Interviewer: The target is a bacterial ASCH domain-containing protein: MSFSITTEQIKSGTKDVTRRSGWIFLKPGDLIRPVLKAMGLRPGEKIQALRAPIRIVAVRREPLRAMLDDLDYGYDEVRREGYEGHAQYGHPDAWVRMFCASHKGATPDSLITRIEFEYTDIED

The starting nanobody, numbered sequentially rather than by an antibody scheme, is: QVQLVESGGGLVQAEGSLRLSCLVSGDLFDISTVGWYRQAPGKQREFVARINSFGSPIYADSVRGRFTISKDNSKKTLYLQMGSLQPEDTAVYYCRLDSYPPYWGQGTQVTVSS

The two are predicted to dock like this:
């Protein structure tokens, strides 16, 4: 699973939720390797692991606007996405706009996969 | 720096109307949820209405149908049209911009006489 935008939050362990348009078949207990880049690798380019595997804690589908409809939820989710204190995207409305700008066709009504995870010390 | 300046408060008779305005400085207005809160004497501050940056409003049950929130992004101004005002609507009304941290205005007094 790629974390090219929130790389530092993954390395530091300050992020425990990620929202994706796919990954709909993840289950609690699944182990996933966080990587810098998972797709579009050039021939001979290696996948760069960011740390030990993460363990999936919870997976659900919800509309993006859930973060706007309940602002207590939205602010907590911005924090869990690793954006607490971010000058530009540290609040739910700006975060949702950023998501829509980076995911073609996404709107506040779009169903997204909300993935909650925990860090492990599992070695290769 | 973000500053919020409320205006349009005053004394009005029951069943009357008022329009509150909140001018917001800085670049966050267009991309943030903005809203109104109020505090009556001896009570906690309570939610009144908010509108997100996609234009969807949410109202407290006590004001739904009587109040209308709107905004003008070109003027960086949030509005609250208050109709069918009752003495129970008497409060200081505060504008809030939802950001990290959130910003508050100084408040504007609304007094509804019977």

Designer: None of these binders has been made or assayed, so every structure and outcome is a prediction.

Interviewer: The first mutant is N52K/F54W/S99Y/Y100H. The binder's Asn52 rests on target Leu68, and its Phe54 on Leu68, Val96, Arg97 and Pro108. In CDR3, Ser99 meets target Tyr75 and His91, and Tyr100 meets Gly85. What happens?

Designer: The calculation strongly disfavors it and finds no reliable binding arrangement. Larger side chains may crowd the interface, but I cannot blame any single mutation.

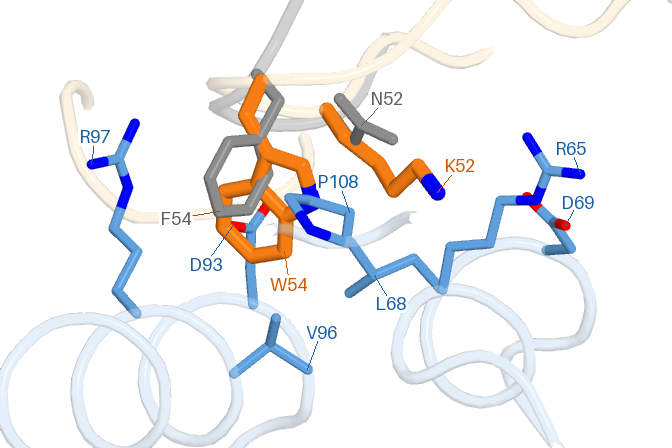
F54W and N52K are overlaid on the starting pose near target Leu68, Val96 and Arg97, with old side chains gray, new ones orange and target residues blue. Only one of the repeated predictions is pictured each time, with dashes for its possible hydrogen bonds; the text goes by what most predictions agree on, which may be fewer bonds.

Interviewer: What about S32F/T33I/F54L/I58L? Besides Phe54, this replaces binder Thr33, which hydrogen-bonds to target Asp93, Ser32, which grazes His91 and Asp93, and Ile58, which grazes Asp69.

Designer: It is predicted to be very harmful, and the complex becomes uncertain. Isoleucine lacks threonine's hydroxyl and leucine lacks phenylalanine's broad ring, so either loss could contribute.

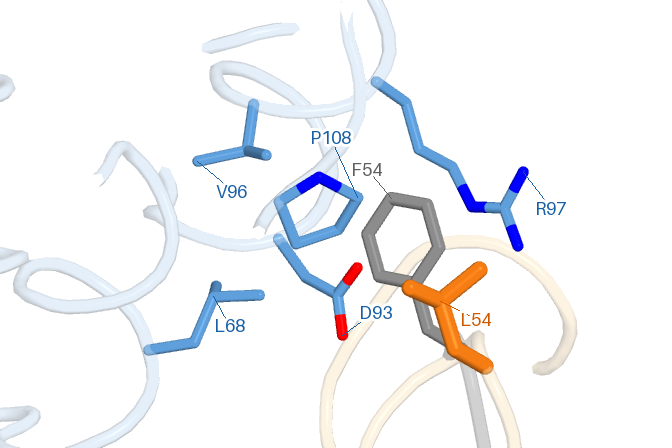
F54L is overlaid on the starting pose among target Leu68, Val96, Arg97 and Pro108.

Interviewer: And S32N alone, at that light CDR1 contact with target His91 and Asp93?

Designer: The modelled interaction gets much weaker, with no dependable pose. Serine's faint contacts don't explain this, though there may be room here only for a small residue.

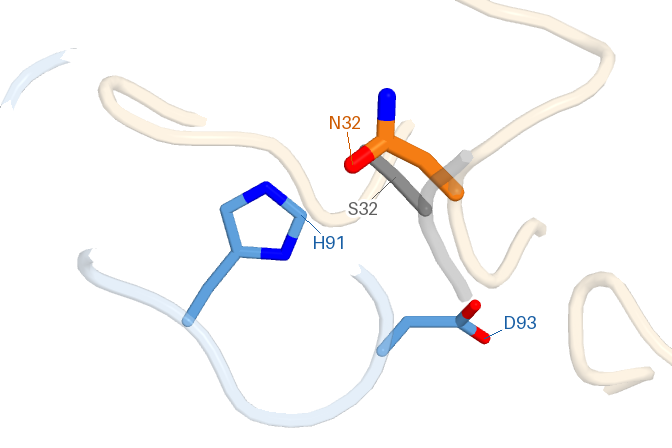
S32N is shown beside target His91 and Asp93.

Interviewer: S32P puts proline beside the same target pair. How does it fare?

Designer: It too is predicted to weaken binding greatly, leaving the binder's placement unclear. Proline restricts the backbone and removes its amide hydrogen, which might distort the loop that presents binder Thr33 to target Asp93.

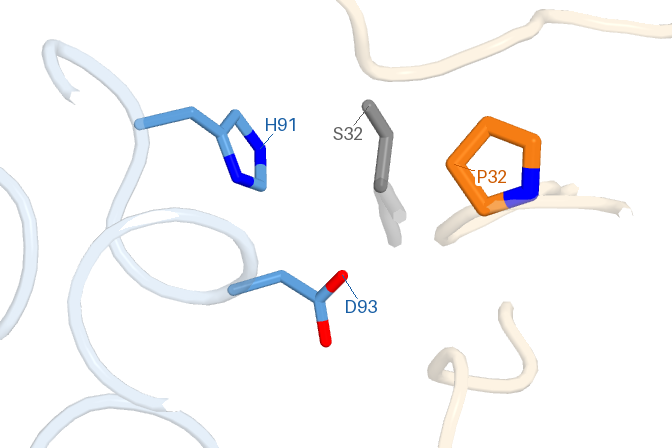
S32P is shown with target His91 and Asp93.

Interviewer: Next is S99G. Binder Ser99 lies against target His91, and its backbone hydrogen-bonds to Tyr75.

Designer: This is favored by the calculation and replaces the starting design as the baseline. Gly99 keeps the bond to Tyr75, which needs no side chain, and gives up the His91 contact. Glycine's flexibility may let CDR3 settle more comfortably against the target.

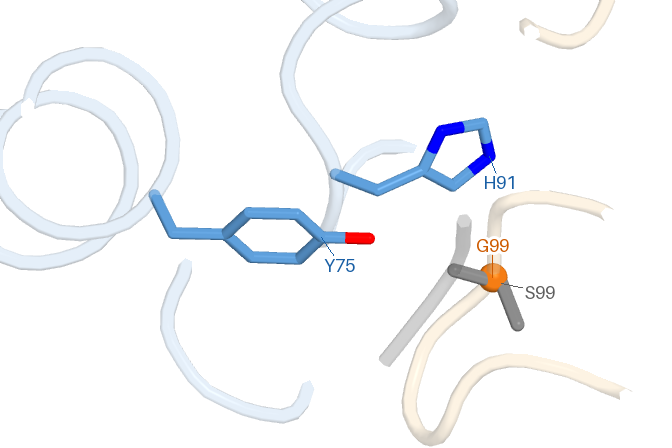
S99G is shown near target Tyr75 and His91.

Interviewer: What does S56R do? Ser56, in CDR2, has no lasting contact with the target.

Designer: It is predicted to be harmless but no real help, so it is not kept. Arg56 forms a salt bridge with target Asp69 while approaching the target's positive Arg65, so attraction and repulsion may cancel. Elsewhere, binder Tyr100 gains a hydrogen bond to target Glu84.

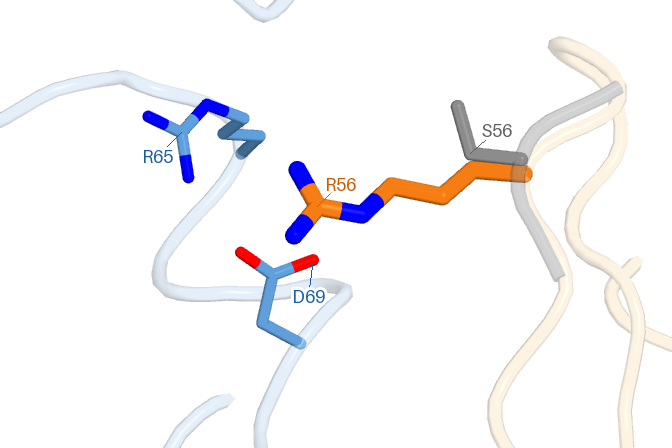
S56R is shown with target Arg65 and Asp69.

Interviewer: Now take L28I/S56R/I58Q/D98W. Binder Leu28 and Ser56 have no regular target partners. In this baseline, its Ile58 leans on target Asp69, and its Asp98 hydrogen-bonds to Tyr75 and lies against Tyr75 and His91.

Designer: The modelled interaction gets much stronger, and all four mutations enter the baseline. Trp98 sits against target Leu71 and Tyr75, with backbone hydrogen bonds to Tyr75 and His91. Gln58 adds a hydrogen bond to the backbone of target Asp69, Arg56 again pairs with Asp69 near Arg65, and Ile28 stays out of the interface. Binder Thr33 also gains contact with target Leu71, and binder Ser53 engages Asp93 and Arg97 more fully.

The large indole plausibly covers a hydrophobic patch while glutamine satisfies a backbone polar group. Since the mutations arrive together, none can take the credit alone.

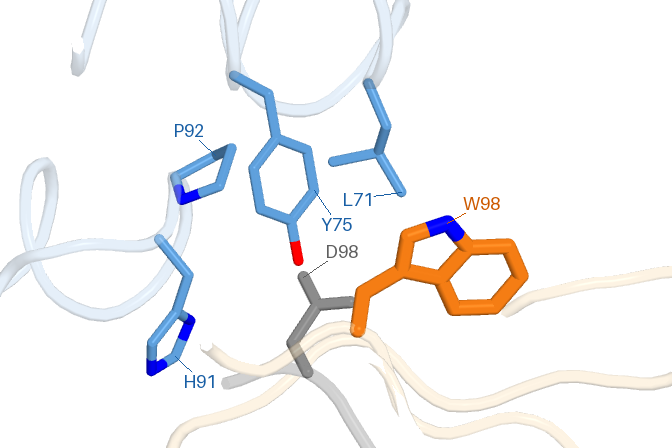
D98W is shown among target Leu71, Tyr75, His91 and Pro92.

Interviewer: How about D30S? Asp30, in CDR1, only brushes target Arg97.

Designer: It is predicted to weaken binding, so Asp30 stays. Ser30 makes no persistent contact. A loose attraction to Arg97 may be lost in this setting, but so marginal a contact explains little.

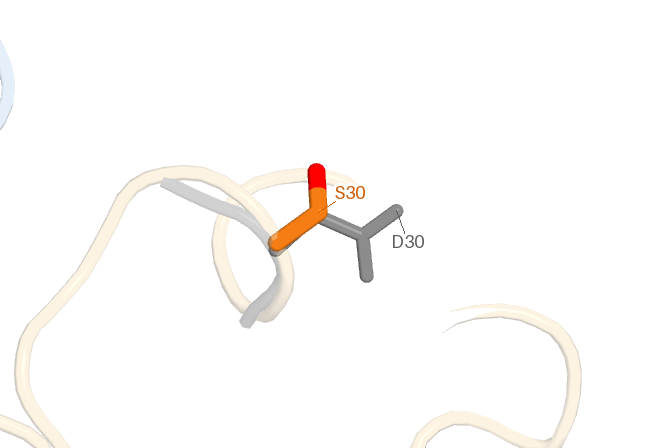
D30S is shown with no target residue close enough to draw.

Interviewer: W98L replaces the binder tryptophan lying against target Leu71 and Tyr75. What is the prediction?

Designer: It is heavily disfavored, and no trustworthy pose emerges. Hydrophobicity alone seems insufficient. Leucine offers neither tryptophan's flat ring nor the side-chain hydrogen bond that the earlier aspartate could make with Tyr75.

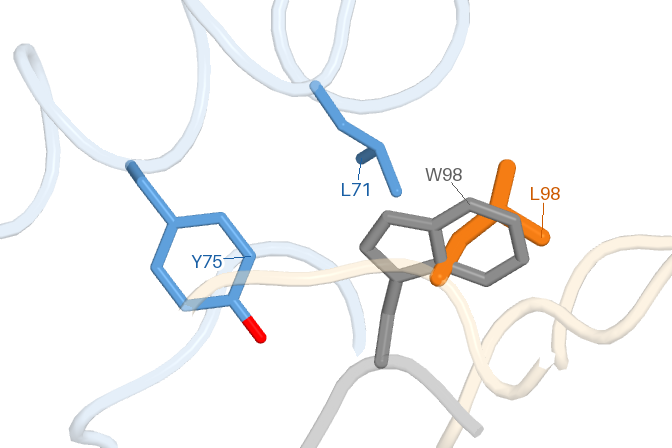
W98L is shown beside target Leu71 and Tyr75.

Interviewer: Consider D30N/S32N/F54G/Y100E. Binder Asp30 and Ser32 touch the target lightly, Phe54 occupies the target patch around Leu68 and Val96, and Tyr100 now lies over target Gly85 and Gly90.

Designer: The set is predicted to be very harmful, with no well-defined complex. S32N is already damaging alone in the starting design, and glycine at 54 removes a whole hydrophobic side chain. Both are suspects, though their shares are unknown.

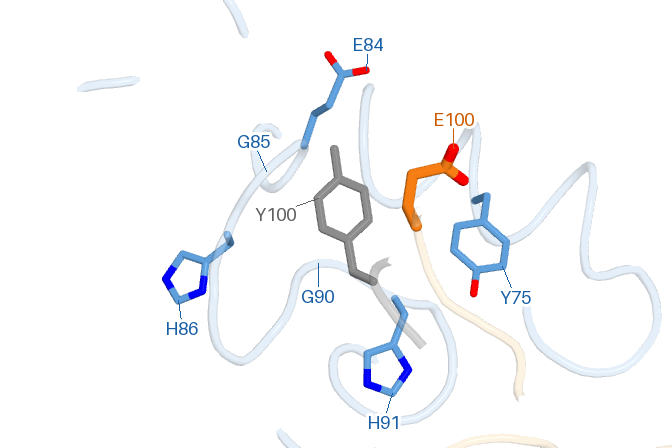
Y100E is overlaid on the baseline pose near target Glu84, Gly85 and Gly90.

Interviewer: And I31H/S32H/N52Y/Y100H? Along with Ser32 and Tyr100, it changes binder Ile31, which rests on target Arg97, and binder Asn52, which rests on Leu68.

Designer: Predicted binding weakens sharply, and the binder cannot be placed with confidence. Rings at 31, 32 and 52 may be too bulky for this surface, but the mutant does not separate their effects from that of His100.

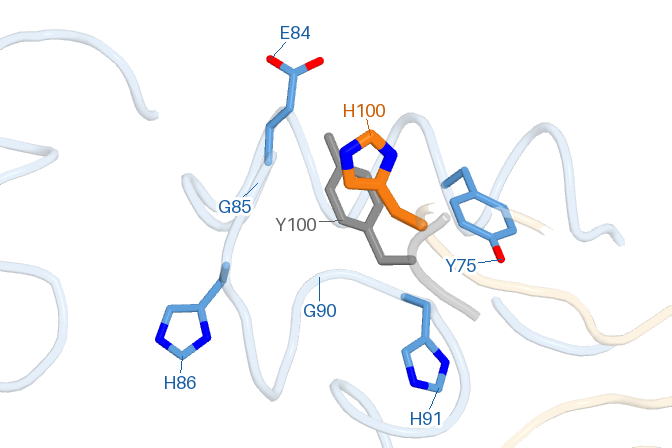
Y100H is overlaid on the baseline pose near target Tyr75, Gly85 and Gly90.

Interviewer: What if N52G simply removes the binder side chain that meets target Leu68?

Designer: The calculation disfavors that by a wide margin and gives no convincing pose. Glycine may leave a gap against Leu68, or loosen the CDR2 turn that carries Ser53 and Phe54.

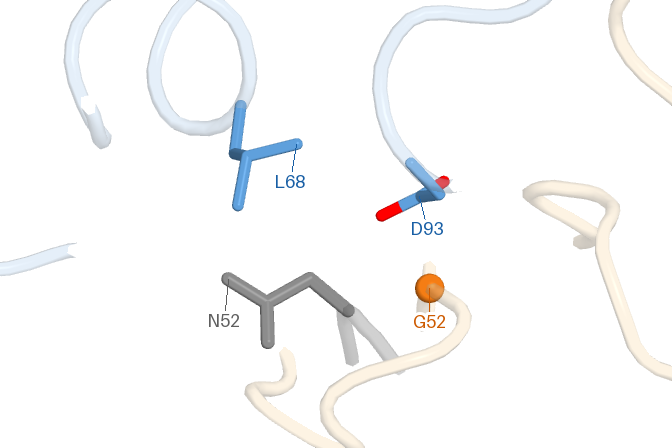
N52G is shown with target Leu68 and Asp93.

Interviewer: Y100F takes the hydroxyl off the binder tyrosine covering target Gly85 and Gly90. What follows?

Designer: The modelled interaction gets far weaker. Phe100 still meets Gly85 but leaves Gly90. Binder Trp98 also loses its packing against target Tyr75 and its backbone bonds to Tyr75 and His91. I infer that the hydroxyl helps position CDR3 along this target loop, although it has no steady hydrogen bond to the target in the baseline.

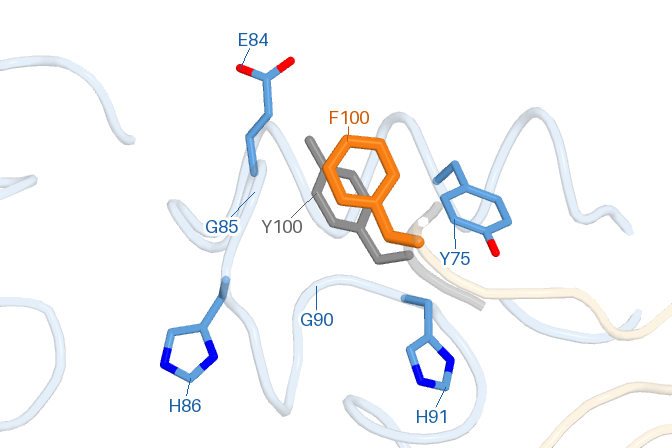
Y100F is shown near target Tyr75, Gly85, Gly90 and His91.

Interviewer: Next door is P101R. Binder Pro101 has no consistent target contact.

Designer: This is predicted to strengthen binding, and it joins the baseline. The contacts don't explain why. Arg101 finds no stable partner, binder Trp98 loses its backbone bond to target His91, and binder Tyr100 leaves Gly85. A change in loop shape or overall charge is only a guess.

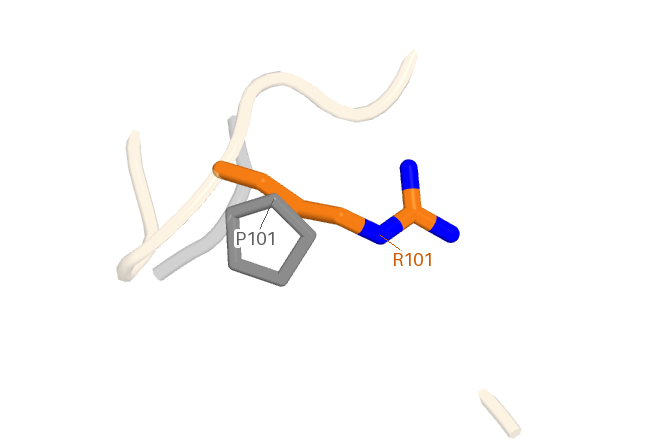
P101R is shown with no target residue near enough to include.

Interviewer: How does N52L do, putting leucine where the binder's asparagine touches target Leu68?

Designer: It is predicted to be highly harmful, and no secure pose remains. With glycine also disfavored alone, and lysine and tyrosine in combinations, asparagine's compact polar shape seems important, perhaps for organizing CDR2. A hydrophobic neighbor does not always call for a hydrophobic partner.

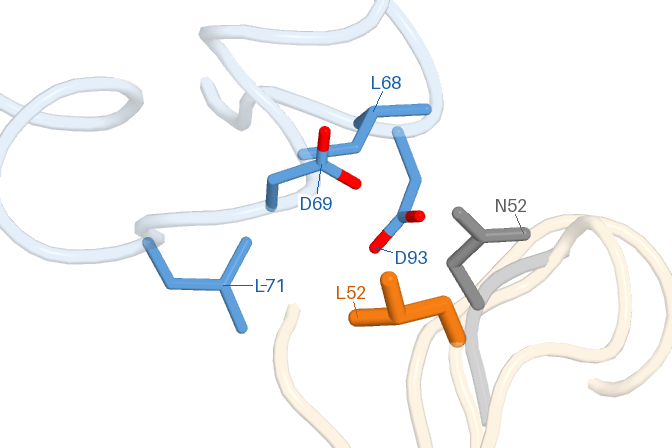
N52L is shown among target Leu68, Asp69, Leu71 and Asp93.

Interviewer: What about I31D/F54Y/W98H/Y100S? Binder Ile31 contacts target Arg97, and Phe54 contacts Leu68, Val96, Arg97 and Pro108. In CDR3, Trp98 covers target Leu71 and Tyr75, and Tyr100 covers Gly90.

Designer: It is disfavored by the calculation, so the baseline stands. Asp31 gains a salt bridge with Arg97, and Ser100 hydrogen-bonds to the target backbone at His86, Ala87 and Gly90. His98 still lies against Leu71 and Tyr75, with a backbone bond to the latter. However, Tyr54 loses Val96, binder Asn52 loses Leu68, and binder Arg50 loses its bond to the backbone of target Asp69. New polar bonds must pay for displacing water, and they may not make up for a poorer CDR2 fit.

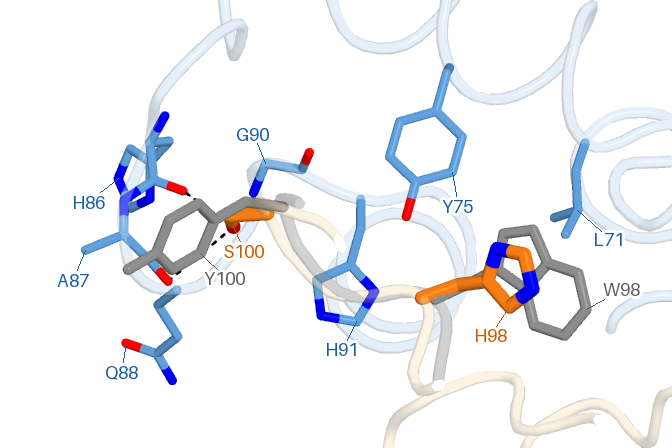
Y100S and W98H are shown near target Leu71, Tyr75, His86, Ala87 and Gly90.

Interviewer: And D30S on the baseline that carries Arg101? Binder Asp30 still just reaches target Arg97.

Designer: Here it is predicted to be about neutral, and it is not adopted. Ser30 keeps a glancing contact with Arg97. Given its earlier cost, the effect at this peripheral position seems to depend on the rest of the design.

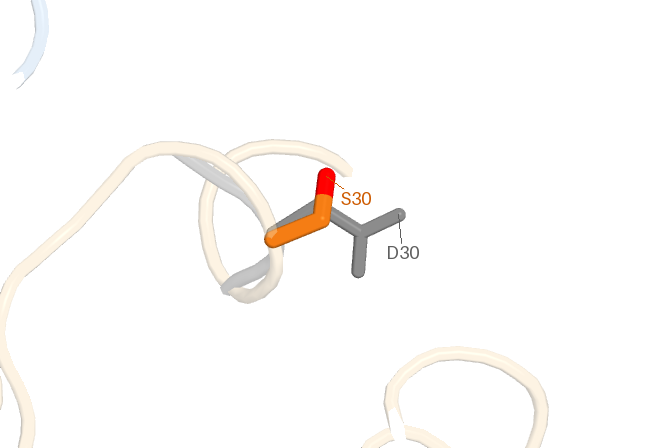
D30S is shown without target residues, as none is close enough.

Interviewer: Which design comes out best overall?

Designer: The one carrying L28I/S56R/I58Q/D98W/S99G/P101R. It has a confidently modelled interface and is predicted to bind far better than the start: QVQLVESGGGLVQAEGSLRLSCLVSGDIFDISTVGWYRQAPGKQREFVARINSFGRPQYADSVRGRFTISKDNSKKTLYLQMGSLQPEDTAVYYCRLWGYRPYWGQGTQVTVSS

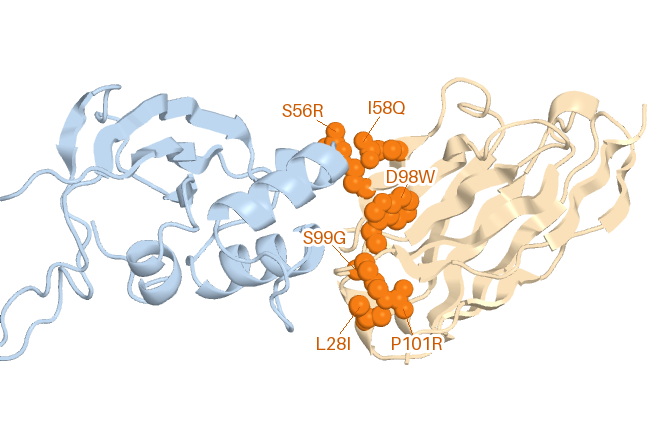
The whole complex shows the target in pale blue and the binder in pale orange, with side chains that differ from the start as orange spheres.

Interviewer: So what does this target want from a binder?

Designer: The predictions favor aromatic rings on its helical patches, with polar contacts around them. Binder Phe54 covers target Leu68, Val96, Arg97 and Pro108, while binder Trp98 covers Leu71 and Tyr75. The binder's small hydroxyl residues, Thr33 and Ser53, hydrogen-bond to target Asp93, and Ser53 also bonds to Arg97, against which binder Ile31 rests. Target Asp69 takes backbone hydrogen bonds from binder Arg50 and Gln58, plus a salt bridge from Arg56 that brings no clear gain alone.

In CDR3, the calculations prefer glycine at 99, tyrosine with its hydroxyl at 100 and, for unclear reasons, arginine over proline at 101. They also favor keeping the binder's small Ser32 and polar Asn52, however modest their contacts look. They argue against leucine at 98, phenylalanine at 100, and adding polar bonds at the expense of the fit around target Leu68 and Val96.